# Side-chain swaps in a minibinder against sporulation protein YqfC

The target is sporulation protein YqfC from Halanaerobiales.

Target sequence: MEGLKKQFCDIFELSPEVVLDLPLLMMVGQQKIYLENHKGIALYQADEVKIRVKSGYLIVTGQDLVIEEIQTDHLSLSGKLTGLNYEQG

Starting binder sequence: SRERVEEIARELIDIFLEALKKRSPRMYNKFKDILEEELFKAMTSEDPDDIPDEELYKFLDQAFSGGFPFVFSIGDLAKLFKFFLKKILEEES

Modelled complex:
Amino acid sequence: MEGLKKQFCDIFELSPEVVLDLPLLMMVGQQKIYLENHKGIALYQADEVKIRVKSGYLIVTGQDLVIEEIQTDHLSLSGKLTGLNYEQG
Amino acid sequence: SRERVEEIARELIDIFLEALKKRSPRMYNKFKDILEEELFKAMTSEDPDDIPDEELYKFLDQAFSGGFPFVFSIGDLAKLFKFFLKKILEEES
């Protein structure tokens, strides 16, 4: 039992050096994305939003994509999401 | 038993919520109640086809091994949590 709970816990742990600057992306309701630790918007179109993050870009593809909120350290995006890709910069 | 299923589900959700709290206090504070409610509901439902397959495991392993952003959805989390819940119950029987 503890071995399985340990394995489960390990899925969500990263080294402290990696965690501090990594983006954290959560998808809610299949039509919303919440992203923390972004570094700005590189492209904003109804079918593609390209977001700068540490060491690359997050590329969201879909339909009717709208940035609902954008702040210095987090943003939210809505629309019909069809793809999510990470491009190393 | 149903009580045991629910107990394990809450334990796994608590482990995740504590990890989320450490990773992003903002998301934890904003979404903890919604996440707890939705994950518990999804994990205790009688959906017959929601056990995660090998492809979900490979995706998560690649995401963490490559230093990619930590990315999750409630649906994917629920499938992963159900996988572990079933394995834990199997060890107990």

Every structure and effect described here is computationally predicted rather than measured.

## Pro69Val

The Pro69Val mutant is predicted to bind about as well as the starting design, which remains the baseline. In a binder loop, Pro69 rests against target Pro23, Leu58 and Tyr86, whereas valine reaches only Pro23. Contacts also shift elsewhere, and a new one between binder Phe31 and target Val28 may help offset the loss.

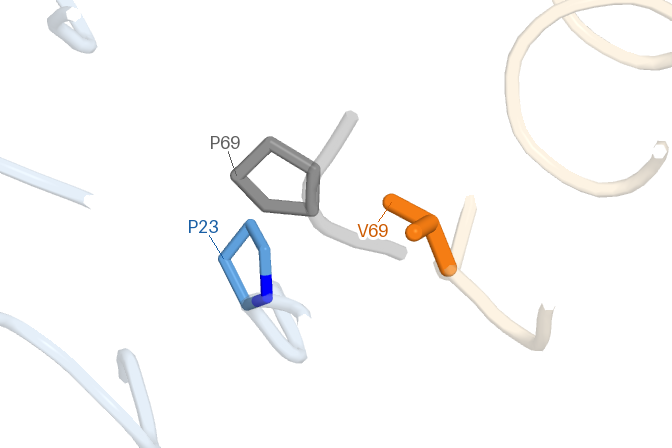
Pro69Val beside target Pro23, with the old binder laid onto the new pose, the old side chain gray, the new one orange and the target's residues blue. The close-ups each come from a single predicted structure, whose polar contacts are dashed; the text goes by what most predictions agree on, which may be fewer bonds.

## Arg26Lys

Swapping Arg26 for lysine in the binder's second helix leaves predicted binding essentially unchanged, and the baseline stands. Arginine forms salt bridges with target Glu36 and Asp73 and lies against His74. Lysine keeps only the bridge to Asp73, which suggests that a positive charge near this acidic patch serves without arginine's broader contacts.

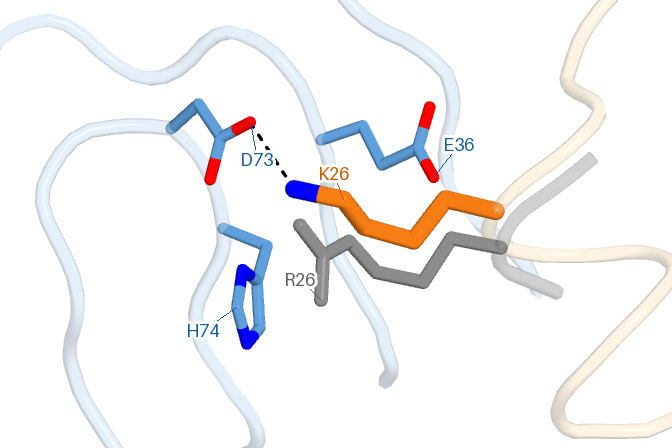
Arg26Lys with target Glu36, Asp73 and His74.

## Ile15Met/Phe64Met

Ile15Met/Phe64Met makes no appreciable difference to predicted binding and is not kept. In the binder's first helix, Met15 retains isoleucine's contacts with target Phe8 and Cys9 and extends to Lys5. In the third helix, Met64 gives up the phenylalanine's contact with target Ile11. The effects may cancel, or each may be negligible.

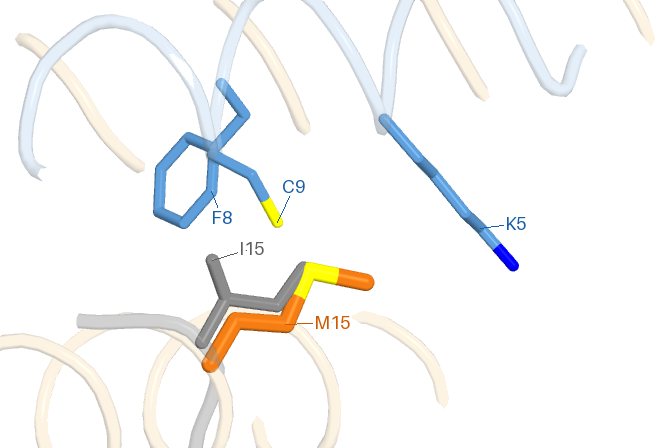
Ile15Met with target Lys5, Phe8 and Cys9.

## Phe72Tyr

With Phe72Tyr, predicted binding stays level, so phenylalanine remains. This residue lies in the binder's strand, whose backbone hydrogen-bonds to that of target Leu25 and Met27. Tyrosine preserves the pairing and the packing against target Leu24 and Met26, and also touches Phe12. The added hydroxyl appears to be tolerated without benefit.

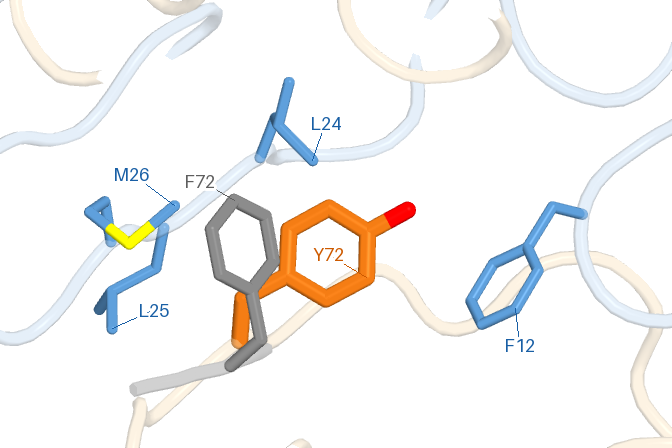
Phe72Tyr among target Phe12, Leu24, Leu25 and Met26.

## Ala19Tyr/Phe81Tyr

The Ala19Tyr/Phe81Tyr mutant is predicted to bind worse and is discarded. In the baseline, Ala19 of the binder's first helix touches target Phe12, while Phe81 of the fourth meets Phe8 and Phe12. The mutant cannot be placed reliably on the target, so its contacts are unknown. Crowding or burial of a hydroxyl near these rings is plausible, but neither swap can be singled out.

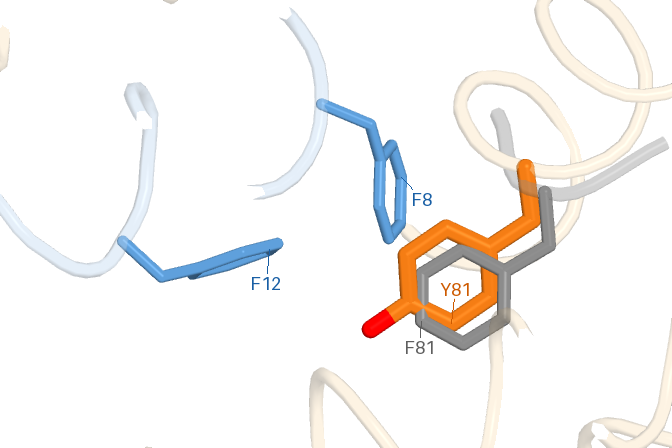
Phe81Tyr with target Phe8 and Phe12.

## Gly75Asp

Gly75Asp is predicted to bind better and becomes the baseline. Neither glycine nor aspartate at this position in the binder's fourth helix makes lasting contact with the target. Elsewhere, binder Lys30 gains packing against target Tyr34, and binder Arg4 approaches the similarly charged target Lys5. These contacts do not clearly explain the gain, although replacing a flexible glycine might steady the helix.

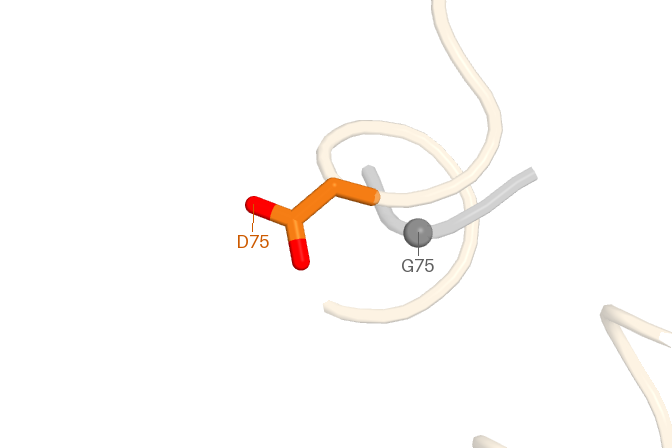
Gly75Asp, with no target residue near enough to be drawn.

## Arg23Ile/Phe64Gln

Predicted binding improves with Arg23Ile/Phe64Gln, and both swaps are carried forward. In the binder's first helix, Ile23 keeps arginine's packing against target Leu14 and Leu24 but loses its hydrogen bond to the Leu22 backbone. Binder Gln64 gives up the ring's contacts with target Ile11 and Phe12. Isoleucine may suit the leucines better than a charged residue does, but the lost contacts do not explain an improvement, and the swaps' contributions cannot be separated.

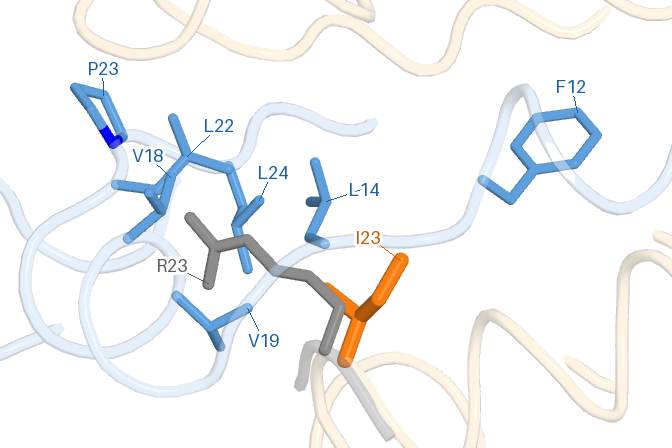
Arg23Ile amid target residues including Leu14, Leu22 and Leu24.

## Phe68Gly/Phe72Ile

The Phe68Gly/Phe72Ile mutant is predicted to bind better and replaces the baseline. Binder Phe68, in the loop before the strand, leans on target Tyr86, whereas glycine only grazes Tyr86 and Leu22. Binder Ile72 maintains the strand pairing and the contact with target Met26, exchanging Phe12 for Leu24. Binder Gln64 now hydrogen-bonds to the backbone of target Asp10 and Ile11. A β-branched residue may favor the strand, and glycine may let the loop settle differently; either could account for the gain.

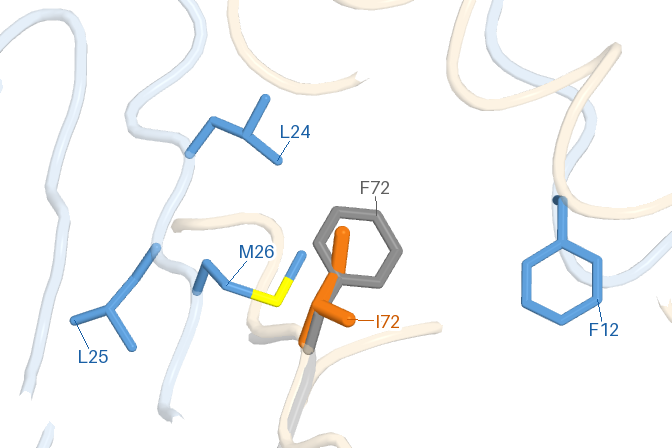
Phe72Ile with target Phe12, Leu24, Leu25 and Met26.

## Phe16Met/Lys22Ala

Phe16Met/Lys22Ala, in the binder's first helix, is predicted to bind far worse and is dropped. Methionine still touches target Phe12, as the phenylalanine does, and position 22 has no persistent target contact before or after. Further away, binder Gln64 loses its hold on target Asp10, Ile11 and Leu14. The Phe16 ring may brace the binder against the target's helix, though a contribution from Lys22 cannot be excluded.

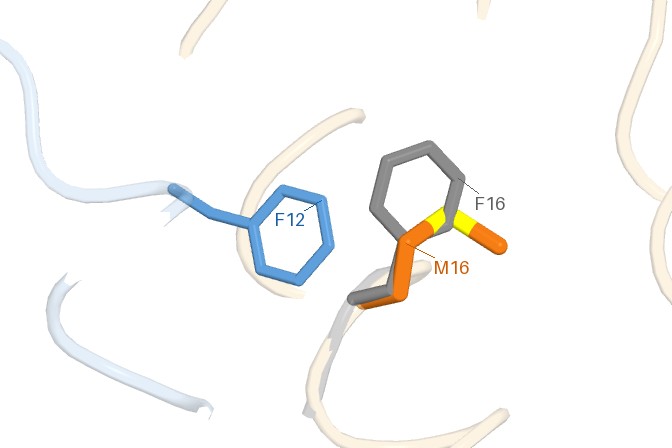
Phe16Met beside target Phe12.

## Val71Ile/Phe81Ala

Together, Val71Ile/Phe81Ala give better predicted binding, and both enter the baseline. On the binder's strand, valine touches target Leu84, and the larger isoleucine also reaches Leu25. Binder Ala81 keeps contact with target Phe8 but loses Phe12, while neighboring binder Leu80 gains Phe8. Fuller packing along the strand, a closer fit of the fourth helix, or both could be responsible.

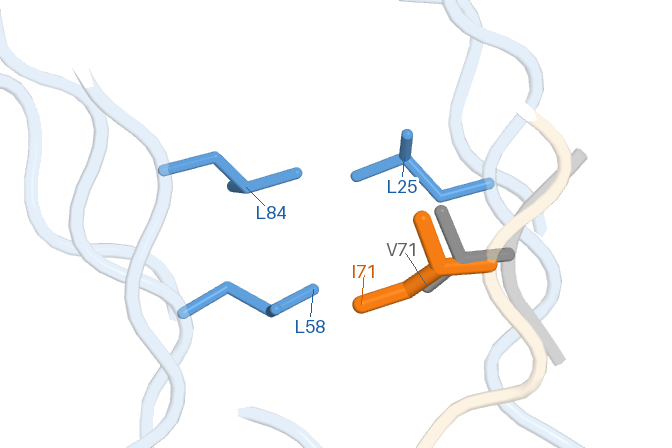
Val71Ile with target Leu25, Leu58 and Leu84.

## Leu35Tyr

Predicted binding worsens with Leu35Tyr, so leucine stays in the binder's second helix. Both side chains lie against target Met26, and tyrosine adds a hydrogen bond to the backbone of target Met27. However, binder Ile74 loses its own backbone bond to Met27. The hydroxyl may compete with the strand pairing, making the new bond a poor exchange.

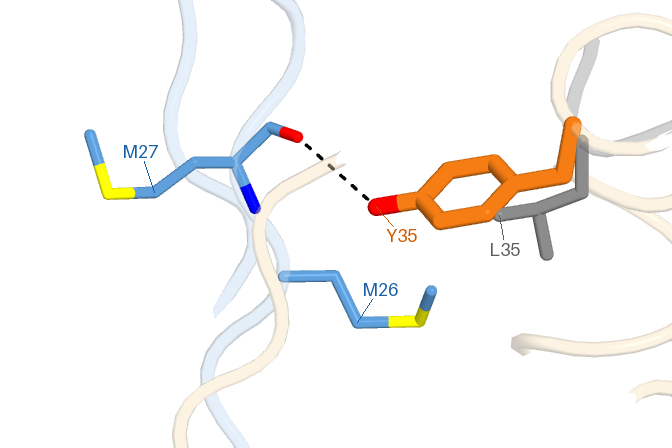
Leu35Tyr with target Met26 and Met27.

## Gly67Gln/Pro69Trp

The loop mutant Gly67Gln/Pro69Trp is predicted to bind worse and is set aside. The backbone of binder Gly67 hydrogen-bonds to target Ser55, which glutamine only brushes. Tryptophan retains proline's contacts with target Pro23 and Tyr86 but loses Leu58. Because valine is tolerated at 69 in the starting design, loss of glycine's flexibility or the bulk of tryptophan seems a likelier cause than a strict need for proline.

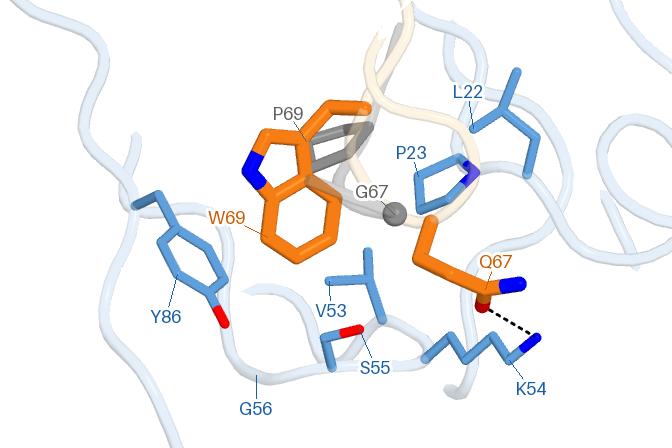
Gly67Gln/Pro69Trp near target residues including Pro23, Ser55 and Tyr86.

## Ala19Gln

With Ala19Gln, the binder is predicted to bind better, and the swap is kept. Alanine touches only target Phe12. Glutamine preserves that contact, packs against target Cys9 and hydrogen-bonds to its backbone. With no other contacts changing, the gain probably comes from a slender side chain that can lie along the ring and bring its amide to the target's main chain.

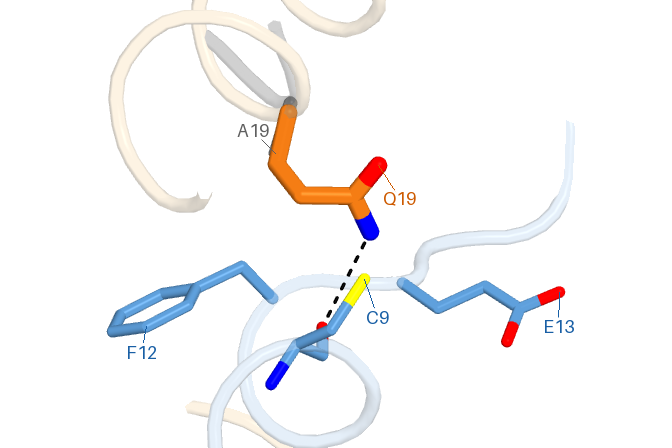
Ala19Gln with target Cys9, Phe12 and Glu13.

## Lys30Arg/Phe70Ser

Lys30Arg/Phe70Ser is predicted to bind far worse, leaving the baseline in place. In the binder's second helix, Arg30 keeps lysine's contact with target Tyr34 and adds a salt bridge to Glu69. On the strand, Ser70 retains the backbone bonds to target Pro23 and Leu25 but loses the ring's packing against Leu22 and Leu24, probably leaving them less covered. Hydrogen bonds from binder Gln19 to target Cys9 and from binder Arg26 to target His74 also disappear.

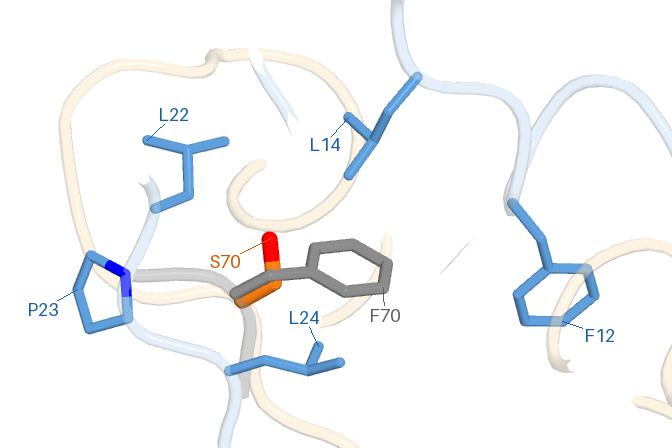
Phe70Ser with target residues including Leu22, Pro23 and Leu24.

## Lys30Arg

On its own, Lys30Arg is predicted to bind much like the baseline and is not adopted. Arginine again keeps the contact with target Tyr34 and adds the bridge to Glu69, which may be too exposed to water to matter. This points to Phe70Ser as the source of the preceding large loss, and suggests that backbone pairing there needs hydrophobic packing beside it.

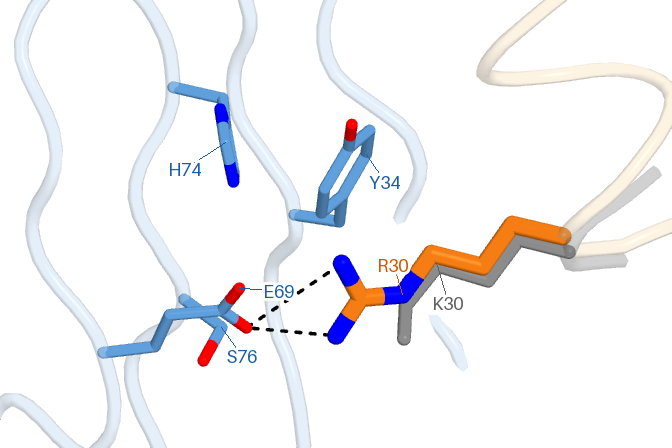
Lys30Arg with target Tyr34, Glu69, His74 and Ser76.

## Glu11Gln/Ile72Phe

Worse binding is predicted for Glu11Gln/Ile72Phe, and neither swap is retained. In the binder's first helix, Gln11 makes a hydrogen bond to target Lys5 in place of glutamate's salt bridge. Binder Phe72 keeps the strand pairing and the contact with target Met26 and adds Phe12, but binder Ile74 loses its packing on Met26. Either the missing charge or the bulkier ring could explain the decline.

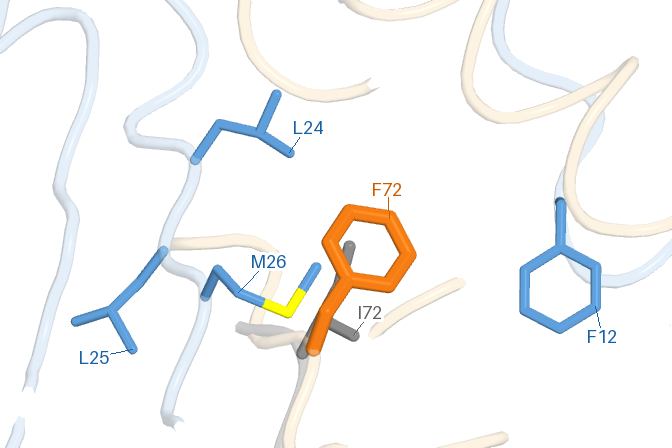
Ile72Phe among target Phe12, Leu24, Leu25 and Met26.

## The accumulated swaps

The best design overall carries Ala19Gln/Arg23Ile/Phe64Gln/Phe68Gly/Val71Ile/Phe72Ile/Gly75Asp/Phe81Ala. It is predicted to bind far better than the starting design, and its interface is modelled with confidence.

Final binder sequence: SRERVEEIARELIDIFLEQLKKISPRMYNKFKDILEEELFKAMTSEDPDDIPDEELYKFLDQAQSGGGPFIISIDDLAKLAKFFLKKILEEES

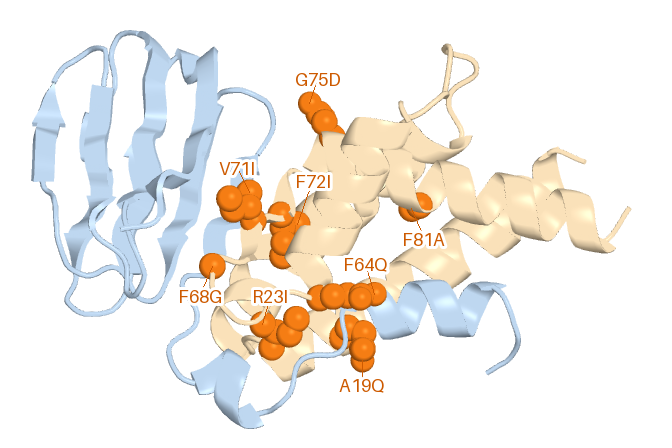
The whole final complex, with the target pale blue, the binder pale orange and the side chains that differ from the start as orange spheres.

The predictions favor a binder that pairs with the target's backbone from Pro23 to Met27 and covers the nonpolar side chains around it. Binder Phe70, Ile72 and Ile74 supply the pairing. A large hydrophobic residue at 70, over target Leu22 and Leu24, appears especially important. Isoleucine at 71 and 72 features in improved mutants, although neither swap is tested alone.

Against the target's helical face of Phe8, Ile11 and Phe12, the favored design places hydrophobic residues, including Leu12, Ile15, Phe16, Leu77, Leu80 and Phe84, while alanine suffices at 81. Binder Gln19 adds a hydrogen bond to the target's backbone, and binder Glu11 pairs with target Lys5. From the second helix, binder Met27 and Phe31 cover target Met26 and Tyr34, and either arginine or lysine serves at binder positions 26 and 30. Aspartate is preferred to glycine at 75 despite making no direct contact.

The predictions argue against a small polar residue at binder position 70 and a tyrosine at 35 that may disturb the backbone pairing. They also disfavor Phe16Met/Lys22Ala, Ala19Tyr/Phe81Tyr, Gly67Gln/Pro69Trp and Glu11Gln/Ile72Phe, each as a pair. Overall, they favor preserving the strand pairing and its hydrophobic cover over simply adding bulk or peripheral salt bridges.